Mutating a minibinder against ribosomal protein uL10

The target was bacterial large ribosomal subunit protein uL10: MLTRERKEEQAQELRQTLEGISTLFILENRGLTVNAVNQLRSRIREIDARYKVYKNSVVRRAVEGTPLEGLSEHLLGPNAFAFTYGDGVALAKVLRDFTKENPVLTFKQAYLEGQILGSEQAVQVAELPTREELLTKLAYLLQSPMRRLVVALNGPIQQLASALSQVAEKKES

The starting minibinder was: SLEERFREAFERQKRRYPEFEEDLEEFYRRFERKMERRGSEALEEAKESFLRSLEEADEENIEDLLIFFEQGYLED

Modelled complex:
């Protein structure tokens, strides 16, 4: 496989890659075909996100001392990683749709805007409006006399990520 | 035979992607060792699925495929 020196290099490269991400999903893959993976890569590429497999030990080393460190507890088994520097909800929707079509791939955990989410909460990210959807609604509302509604929608994704994280903590550690 | 296809797929990918030669050879040895010690019907089915994936893999998929299979079936 890789020498110890190459594993150290990969951990440093991964740490740099993960710097500044908005969202990362850990997915458990129990048997996707190459064709299915290629379909997923294509869908993910369309929304400027990334899909990659990393060795769990490399990821564990790379997230140490970062806001993603909470992911380390669940880095076991056949994981794949999908992440973006942009719209994490768009990524979540792609992944939700794909996992419905391909049940051998399942959500395991997520990092969203500084919050660590469990599998149930990670799936629920897909129910949020995308940044594009929010901007479209804002543009539409600004063309109408209902400008007051826009003020009430400030920060919903960040608040939801925090609430979902708190729900995960309430469920005993 | 499945055994012959399995070995041939590794040899072909080693020639096609020399940067992965050592990884592919090490993976092959670990897989064969695992089959001898703790072979199971699940591992045999995984072997067939992995073989089909390996035969179709390109540079973008090979490393991911090896890590996937190793972590799912070959790690202790």
């Amino acid at each position: 496989m890789l020498t110890r020196e190459r594993k150290e290099e990969q951990a440093q490269e991964l740490r740099q890659t993960l710097e500044g991400i908005s969202t990362l999903f850990i997915l458990e893959n129990r048997g996707l075909t190459v064709n299915a993976v290629n379909q997923l890569r294509s869908r993910i590429r369309e929304i400027d996100a990334r899909y990659k497999v990393y060795k769990n030990s490399v990821v564990r080393r790379a997230v140490e001392g970062t806001p993603l460190e909470g992911l380390s507890e669940h880095l076991l088994g056949p994981n794949a990683f999908a992440f973006t520097y942009g719209d994490g909800v768009a990524l979540a929707k792609v992944l939700r749709d794909f996992t419905k079509e391909n049940p051998v791939l399942t959500f395991k955990q997520a990092y969203l805007e500084g919050q660590i989410l469990g599998s149930e909460q990670a799936v629920q990210v897909a129910e949020l409006p995308t940044r594009e959807e929010l901007l479209t609604k804002l543009a539409y509302l600004l063309q109408s006399p209902m400008r007051r509604l826009v003020v009430a929608l400030n920060g919903p994704i960040q608040q939801l990520a925090s609430a979902l994280s708190q729900v995960a903590e309430k469920k005993e550690s | 035979s499945l055994e012959e296809r399995f070995r041939e797929a590794f040899e072909r990918q080693k020639r096609r992607y020399p940067e992965f030669e050592e990884d592919l050879e090490e993976f092959y040895r670990r897989f064969e060792r695992k089959m001898e010690r703790r072979g199971s019907e699940a591992l045999e089915e995984a072997k067939e699925s992995f073989l089909r994936s390996l035969e179709e893999a390109d540079e973008e998929n090979i490393e991911d495929l090896l890590i996937f299979f190793e972590q799912g079936y070959l790690e202790d």

All structures and changes in binding were computational predictions, and none was checked by experiment.

1. Glu26Gln and Phe27Tyr left predicted affinity about the same. In binder helix 2, Glu26 had only grazed target Met1, and Phe27 had no lasting contact. Neither replacement engaged the target. Elsewhere, binder Gln71 gained a hydrogen bond to the backbone of target Gly77, while binder Glu60 lost its salt bridge to target Arg45. The starting design remained the incumbent.

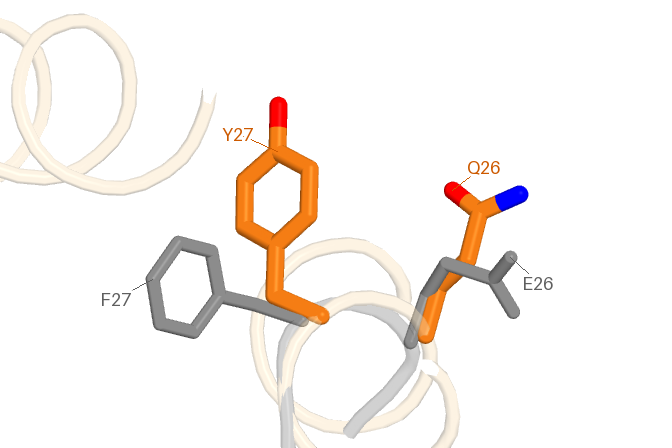
Glu26Gln and Phe27Tyr, with the old binder laid onto the new pose, old side chains gray and new ones orange; target residues, blue in close-ups, are too distant to appear. These views use one predicted model apiece and draw its polar contacts as dashes; the text goes by what most predictions agree on, which may be fewer bonds.

2. Asp64Gln with Gln71Thr was computed to be strongly unfavorable. In binder helix 4, Asp64 had formed salt bridges with target Arg41 and Lys52 and rested against Val53. Binder Gln71 had lain against target Lys55 and Asn56, hydrogen bonding to the latter's backbone. The variant could not be placed reliably, plausibly because one mutation removed a complementary charge and the other shortened a hydrogen-bonding side chain.

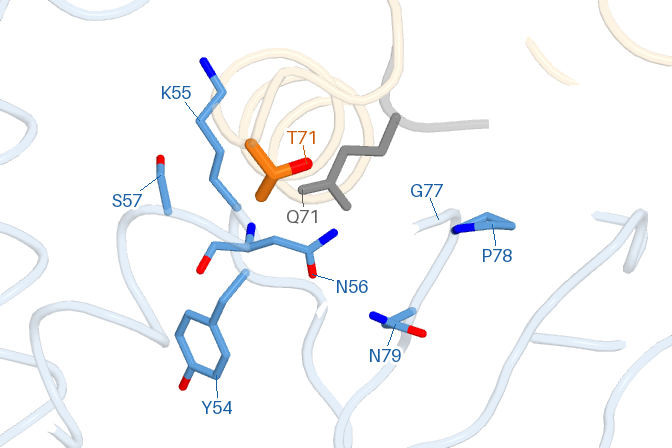
Gln71Thr, laid onto the incumbent's pose, near target Lys55, Asn56 and Pro78.

3. With Ser53Asp, Ile67Arg and Phe68Trp, predicted affinity fell sharply. Binder Ser53, in helix 3, had brushed target Val34. On helix 4, Ile67 had covered target Val53, Tyr54 and Lys55, and Phe68 had met target Asn29 and Pro78. No dependable binding mode emerged. Arginine may have been repelled by the target's lysines, or tryptophan may have been too bulky, but neither was tested alone.

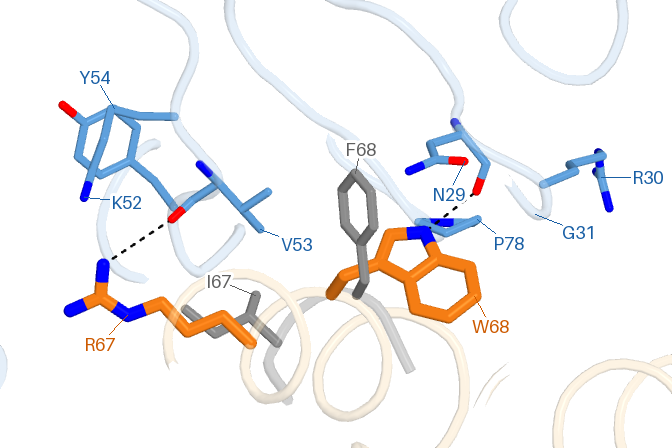
Phe68Trp and Ile67Arg with target Asn29, Lys52, Val53, Tyr54 and Pro78.

4. Asn61Phe and Asp64Gln were predicted to impair binding severely. Binder Asn61, in the loop before helix 4, had hydrogen bonded to target Asn38, which a phenylalanine side chain cannot do. Glutamine again removed the charge facing target Arg41 and Lys52. The variant's position was uncertain, so the loss of these polar interactions was only a likely cause.

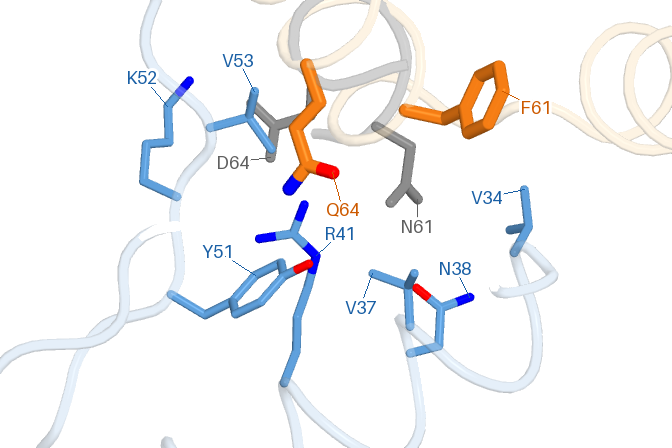
Asp64Gln and Asn61Phe, laid onto the incumbent's pose, with target Asn38, Arg41 and Lys52.

5. The variant carrying Ser53Val and Glu60Gln was predicted to bind much more weakly. Binder Ser53 had lightly touched target Val34, and the binder loop's Glu60 had paired with target Arg45. No trustworthy complex was obtained. Neutralizing the glutamate may have contributed, as may putting a β-branched valine in a helix.

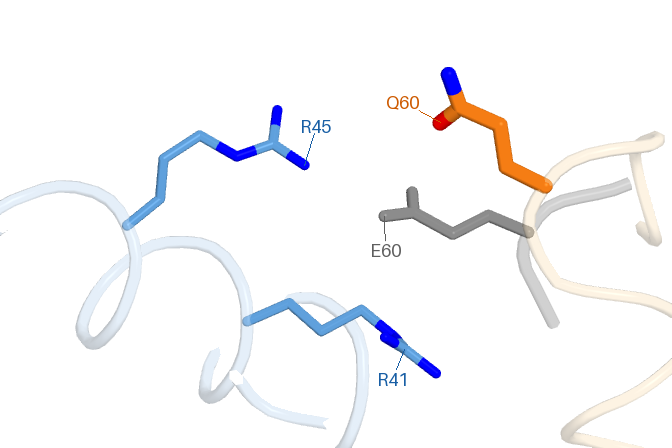
Glu60Gln beside target Arg41 and Arg45.

6. Predicted affinity was lower with Glu63Phe and Ile67Tyr, both in helix 4. Binder Glu63 had made no persistent contact, whereas Ile67 had sat on target Val53, Tyr54 and Lys55. Without a reliable placement, it was unclear whether either ring fitted poorly or the lost charge mattered.

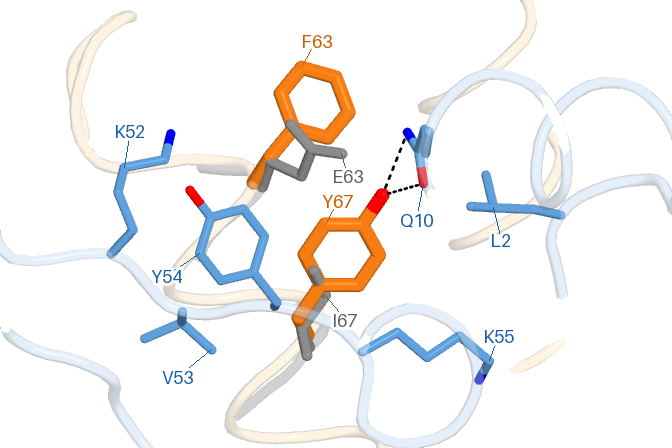
Ile67Tyr and Glu63Phe with target Lys52, Val53, Tyr54 and Lys55.

7. Asp23Asn, Glu60Asp and Leu66Tyr were together computed to be unfavorable. Of these binder positions, only Glu60 had a steady partner, target Arg45. Aspartate kept the charge with less reach, which might have strained that salt bridge, although the complex was too uncertain to tell.

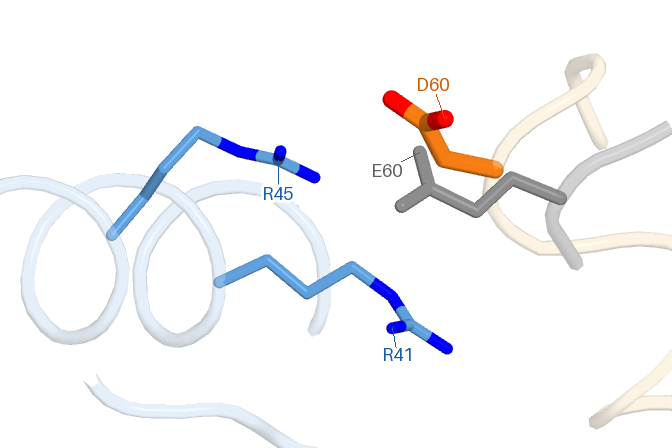
Glu60Asp beside target Arg41 and Arg45.

8. Glu22Thr, Asp23Trp and Asp64Glu lowered predicted affinity. The two helix 2 residues had lacked stable contacts, while binder Asp64 had bridged target Arg41 and Lys52. The variant found no convincing pose despite retaining that charge. Side-chain length may therefore have mattered at position 64, though the helix 2 mutations could also have been responsible.

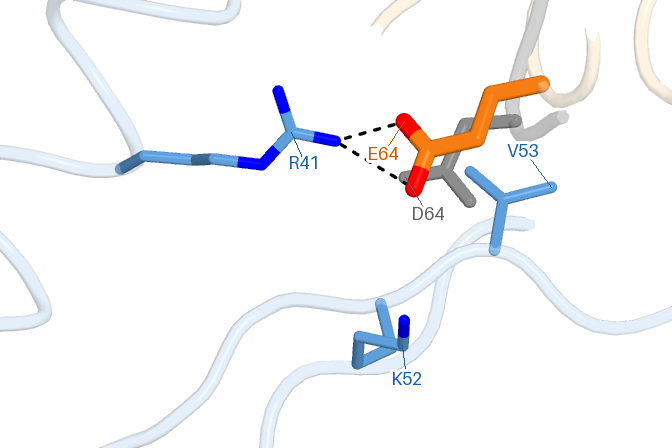
Asp64Glu with target Arg41, Lys52 and Val53.

9. Asp23Glu alone was computed to be roughly neutral. The longer acid on helix 2 just reached target Leu2, where aspartate had held no steady contact. So faint a touch apparently added little, and the incumbent stayed.

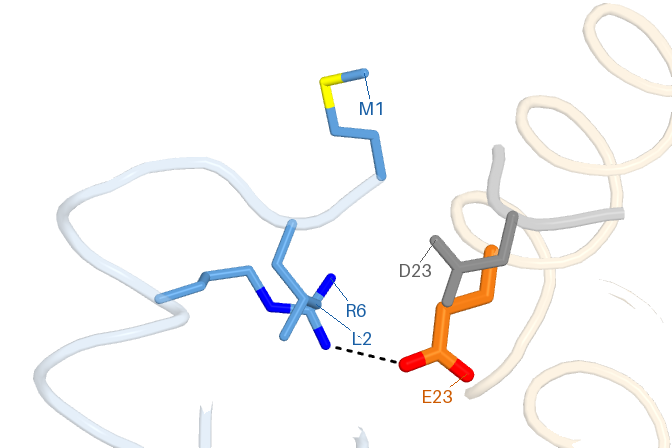
Asp23Glu near target Met1, Leu2 and Arg6.

10. Glu22Tyr with Glu60Gln was predicted to impair binding. Binder Glu22 had no regular partner, and glutamine at position 60 could not keep the salt bridge to target Arg45. The new pose was unreliable. The result echoed variant 5, but Glu60Gln was isolated in neither.

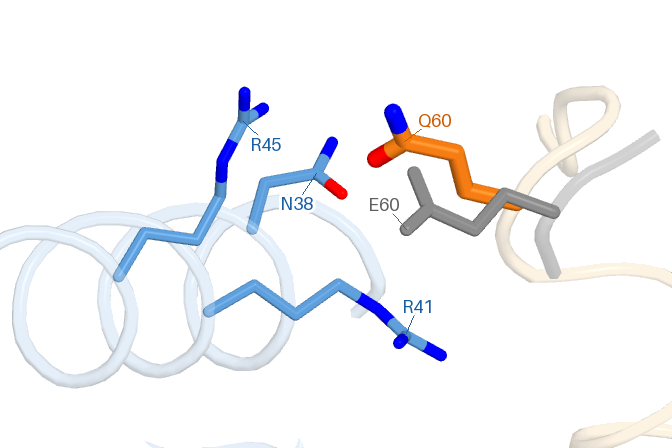
Glu60Gln with target Asn38, Arg41 and Arg45.

11. With Ser49Trp, predicted affinity rose greatly. The serine in binder helix 3 had made no lasting contact. Tryptophan lay against target Asn29, Arg30 and Gly31 and hydrogen bonded to the backbone of target Leu32. An indole offers a broad face and an NH donor, which probably suited this loop, where glycine leaves the backbone accessible. This variant became the incumbent.

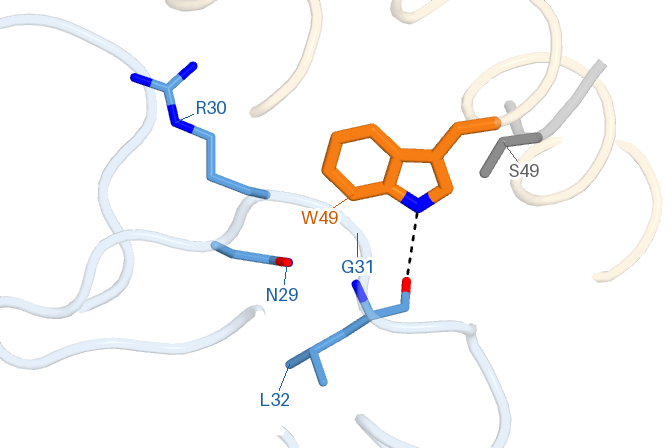
Ser49Trp with target Asn29, Arg30, Gly31 and Leu32.

12. Asn61Asp was computed to be highly unfavorable. In the incumbent, binder Asn61 touched target Val34 and hydrogen bonded to Asn38 and Arg41. Aspartate exchanged all this for a salt bridge with target Arg41. The binder also lost the Glu60 bridge to target Arg45 and the Trp49 contact with target Asn29, although its Glu70 gained a bridge to target Lys55. The neutral amide, able to both donate and accept hydrogen bonds, seemed to fit better than an added charge.

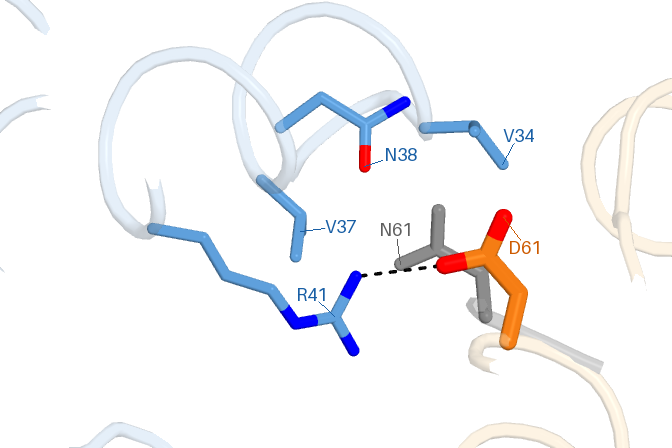
Asn61Asp with target Val34, Val37, Asn38 and Arg41.

13. Phe68Leu and Gln71Arg gave a variant predicted to bind more weakly. Binder Leu68 kept phenylalanine's contacts with target Asn29 and Pro78 and traded Asn79 for Val53. Binder Arg71 still touched target Asn56, but lost glutamine's contact with Lys55 and its hydrogen bonds to the Tyr54 and Asn56 backbone. Those missing bonds, and a positive charge near target Lys55, were plausible causes.

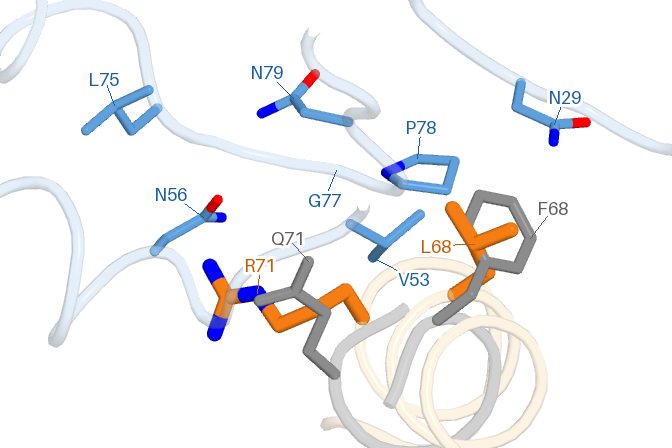
Gln71Arg and Phe68Leu with target Asn29, Val53, Asn56 and Pro78.

14. Predicted affinity fell with Trp49Glu. Glutamate kept none of the indole's contacts with the target stretch from Asn29 to Leu32. Binder Glu70 and Glu75 gained salt bridges to target Lys55, but these evidently did not compensate, and Trp49 was retained.

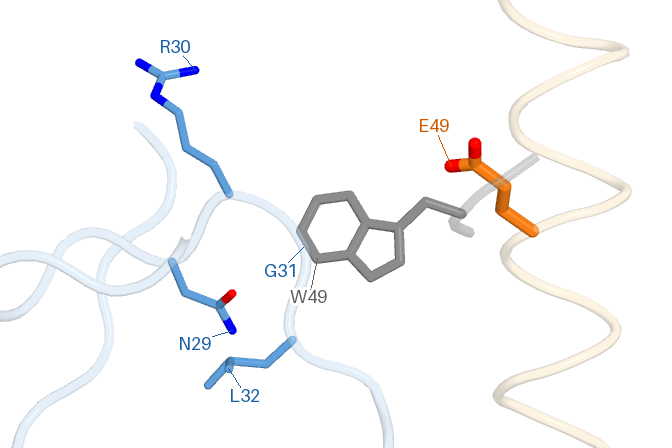
Trp49Glu with target Asn29, Arg30, Gly31 and Leu32.

15. Arg30Lys, Ile67Leu and Phe68Leu were predicted to improve binding. The binder's Arg30, in helix 2, had sat near target Lys55, whereas its replacement made no steady contact, possibly easing repulsion. Binder Leu67 added target Tyr54 to the Val53 and Lys55 contacts, and binder Leu68 again exchanged target Asn79 for Val53. As in variant 13, binder Trp49 gained a hydrogen bond to the backbone of target Gly31 while releasing target Asn29 and Arg30. Leu68 was thus tolerable here, casting suspicion on the earlier Gln71Arg. All three mutations entered the incumbent.

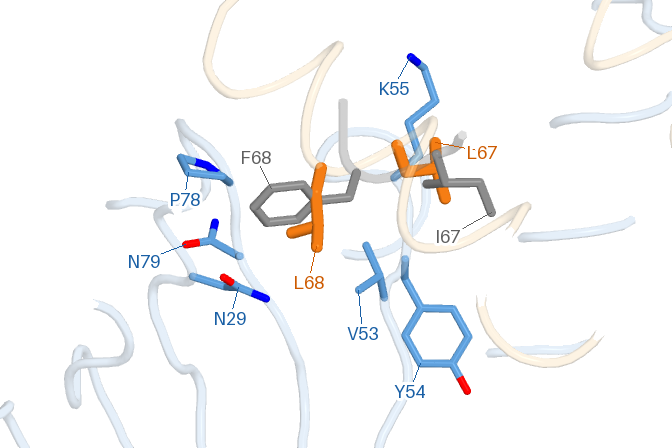
Phe68Leu and Ile67Leu with target Asn29, Val53, Tyr54, Lys55 and Pro78.

16. Asp64Tyr with Leu68Asn was computed to be unfavorable. Binder Tyr64 still leaned on target Val53, but gave up the hydrogen bond to its backbone and the salt bridges to Arg41 and Lys52. Binder Asn68 hydrogen bonded to the backbone of target Asn29 and Pro78, at the expense of nonpolar contact with Val53 and Pro78. The new bonds apparently did not cover the combined losses.

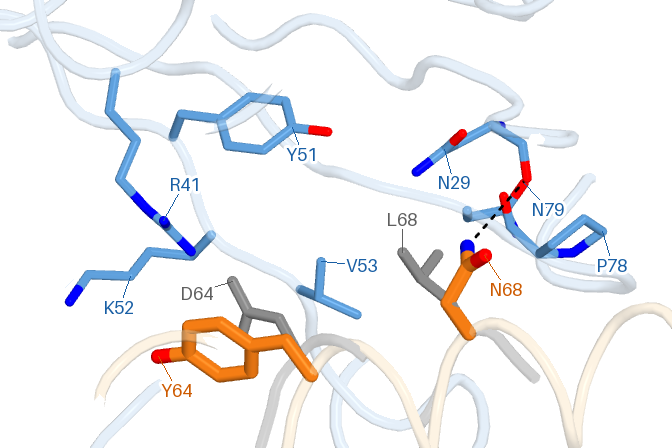
Leu68Asn and Asp64Tyr with target Asn29, Arg41, Lys52, Val53 and Pro78.

17. With Ser53Asn and Leu67Phe, the design was predicted to bind more tightly. Binder Ser53 had only skimmed target Leu32 and Val34, while asparagine settled against Thr33 and Val34 and hydrogen bonded to the Val34 backbone. Binder Phe67 covered target Val53, Tyr54 and Lys55 as leucine had, perhaps more fully. Binder Asp23 and Glu63 also gained salt bridges to target Arg6 and Lys52, respectively. Either mutation could have driven the gain, and both were carried forward.

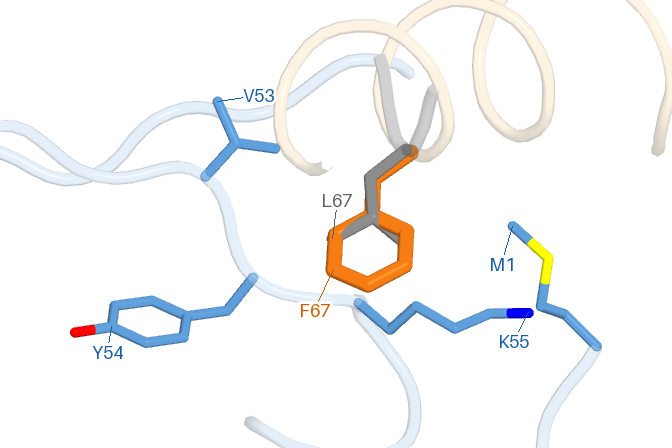
Leu67Phe with target Met1, Val53, Tyr54 and Lys55.

18. Predicted affinity was lower after Glu22Gly and Glu26Lys. Binder position 22 lost a glancing contact with target Arg6, and position 26 still only grazed target Met1. These contacts did not explain the drop. Glycine may have loosened helix 2, or the loss of negative charge may have been costly near a basic surface.

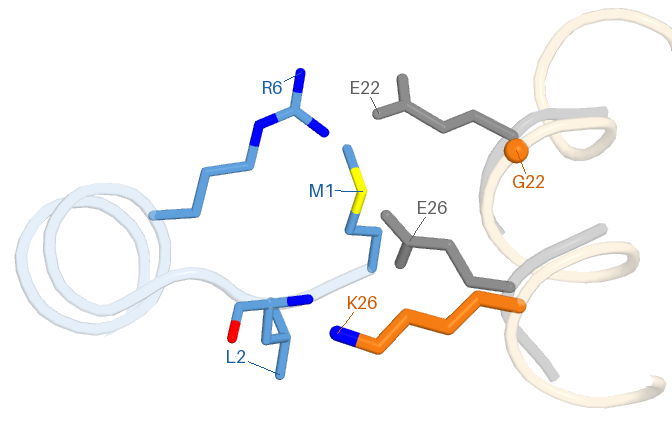
Glu26Lys and Glu22Gly near target Met1, Leu2 and Arg6.

The best design was variant 17, which carried Arg30Lys, Ser49Trp, Ser53Asn, Ile67Phe (by way of leucine) and Phe68Leu. Its predicted affinity was much higher than the starting design's, and its interface was modelled with confidence.

Its sequence was: SLEERFREAFERQKRRYPEFEEDLEEFYRKFERKMERRGSEALEEAKEWFLRNLEEADEENIEDLLFLFEQGYLED

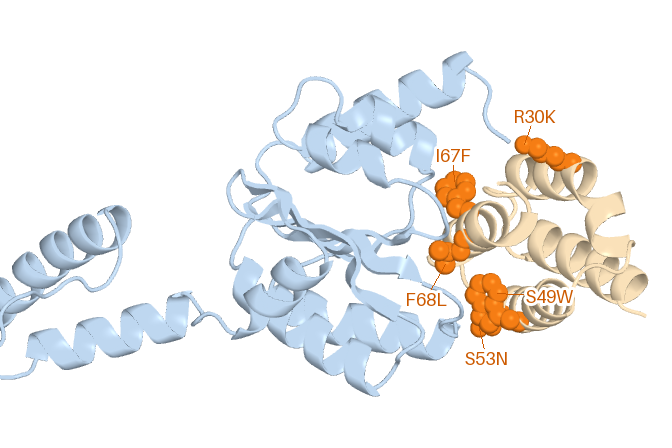
The whole final complex, with the target pale blue, the binder pale orange and the side chains that differ from the start as orange spheres.

Overall, the predictions favored a binder that reached the target's backbone from helix 3. Tryptophan at binder position 49, against target Gly31 and Leu32, gave the clearest single gain, and asparagine at 53 extended the contact to target Thr33 and Val34. In the binder loop, the neutral amide of Asn61 suited target Asn38 and Arg41.

On helix 4, the predictions favored a short acid at 64 for target Arg41 and Lys52, nonpolar side chains at 67 and 68 over target Val53, Tyr54 and Pro78, and glutamine at 71 for the backbone of target Asn56. Binder acids at 23, 63 and 70 paired with surrounding positive charges.

The clearest things to avoid were acids at binder positions 49 and 61, where new salt bridges did not offset what was lost. Replacing Glu60, Asp64 or Gln71, or putting arginine or tyrosine at 67, was also computed to be unfavorable, though only ever alongside other mutations.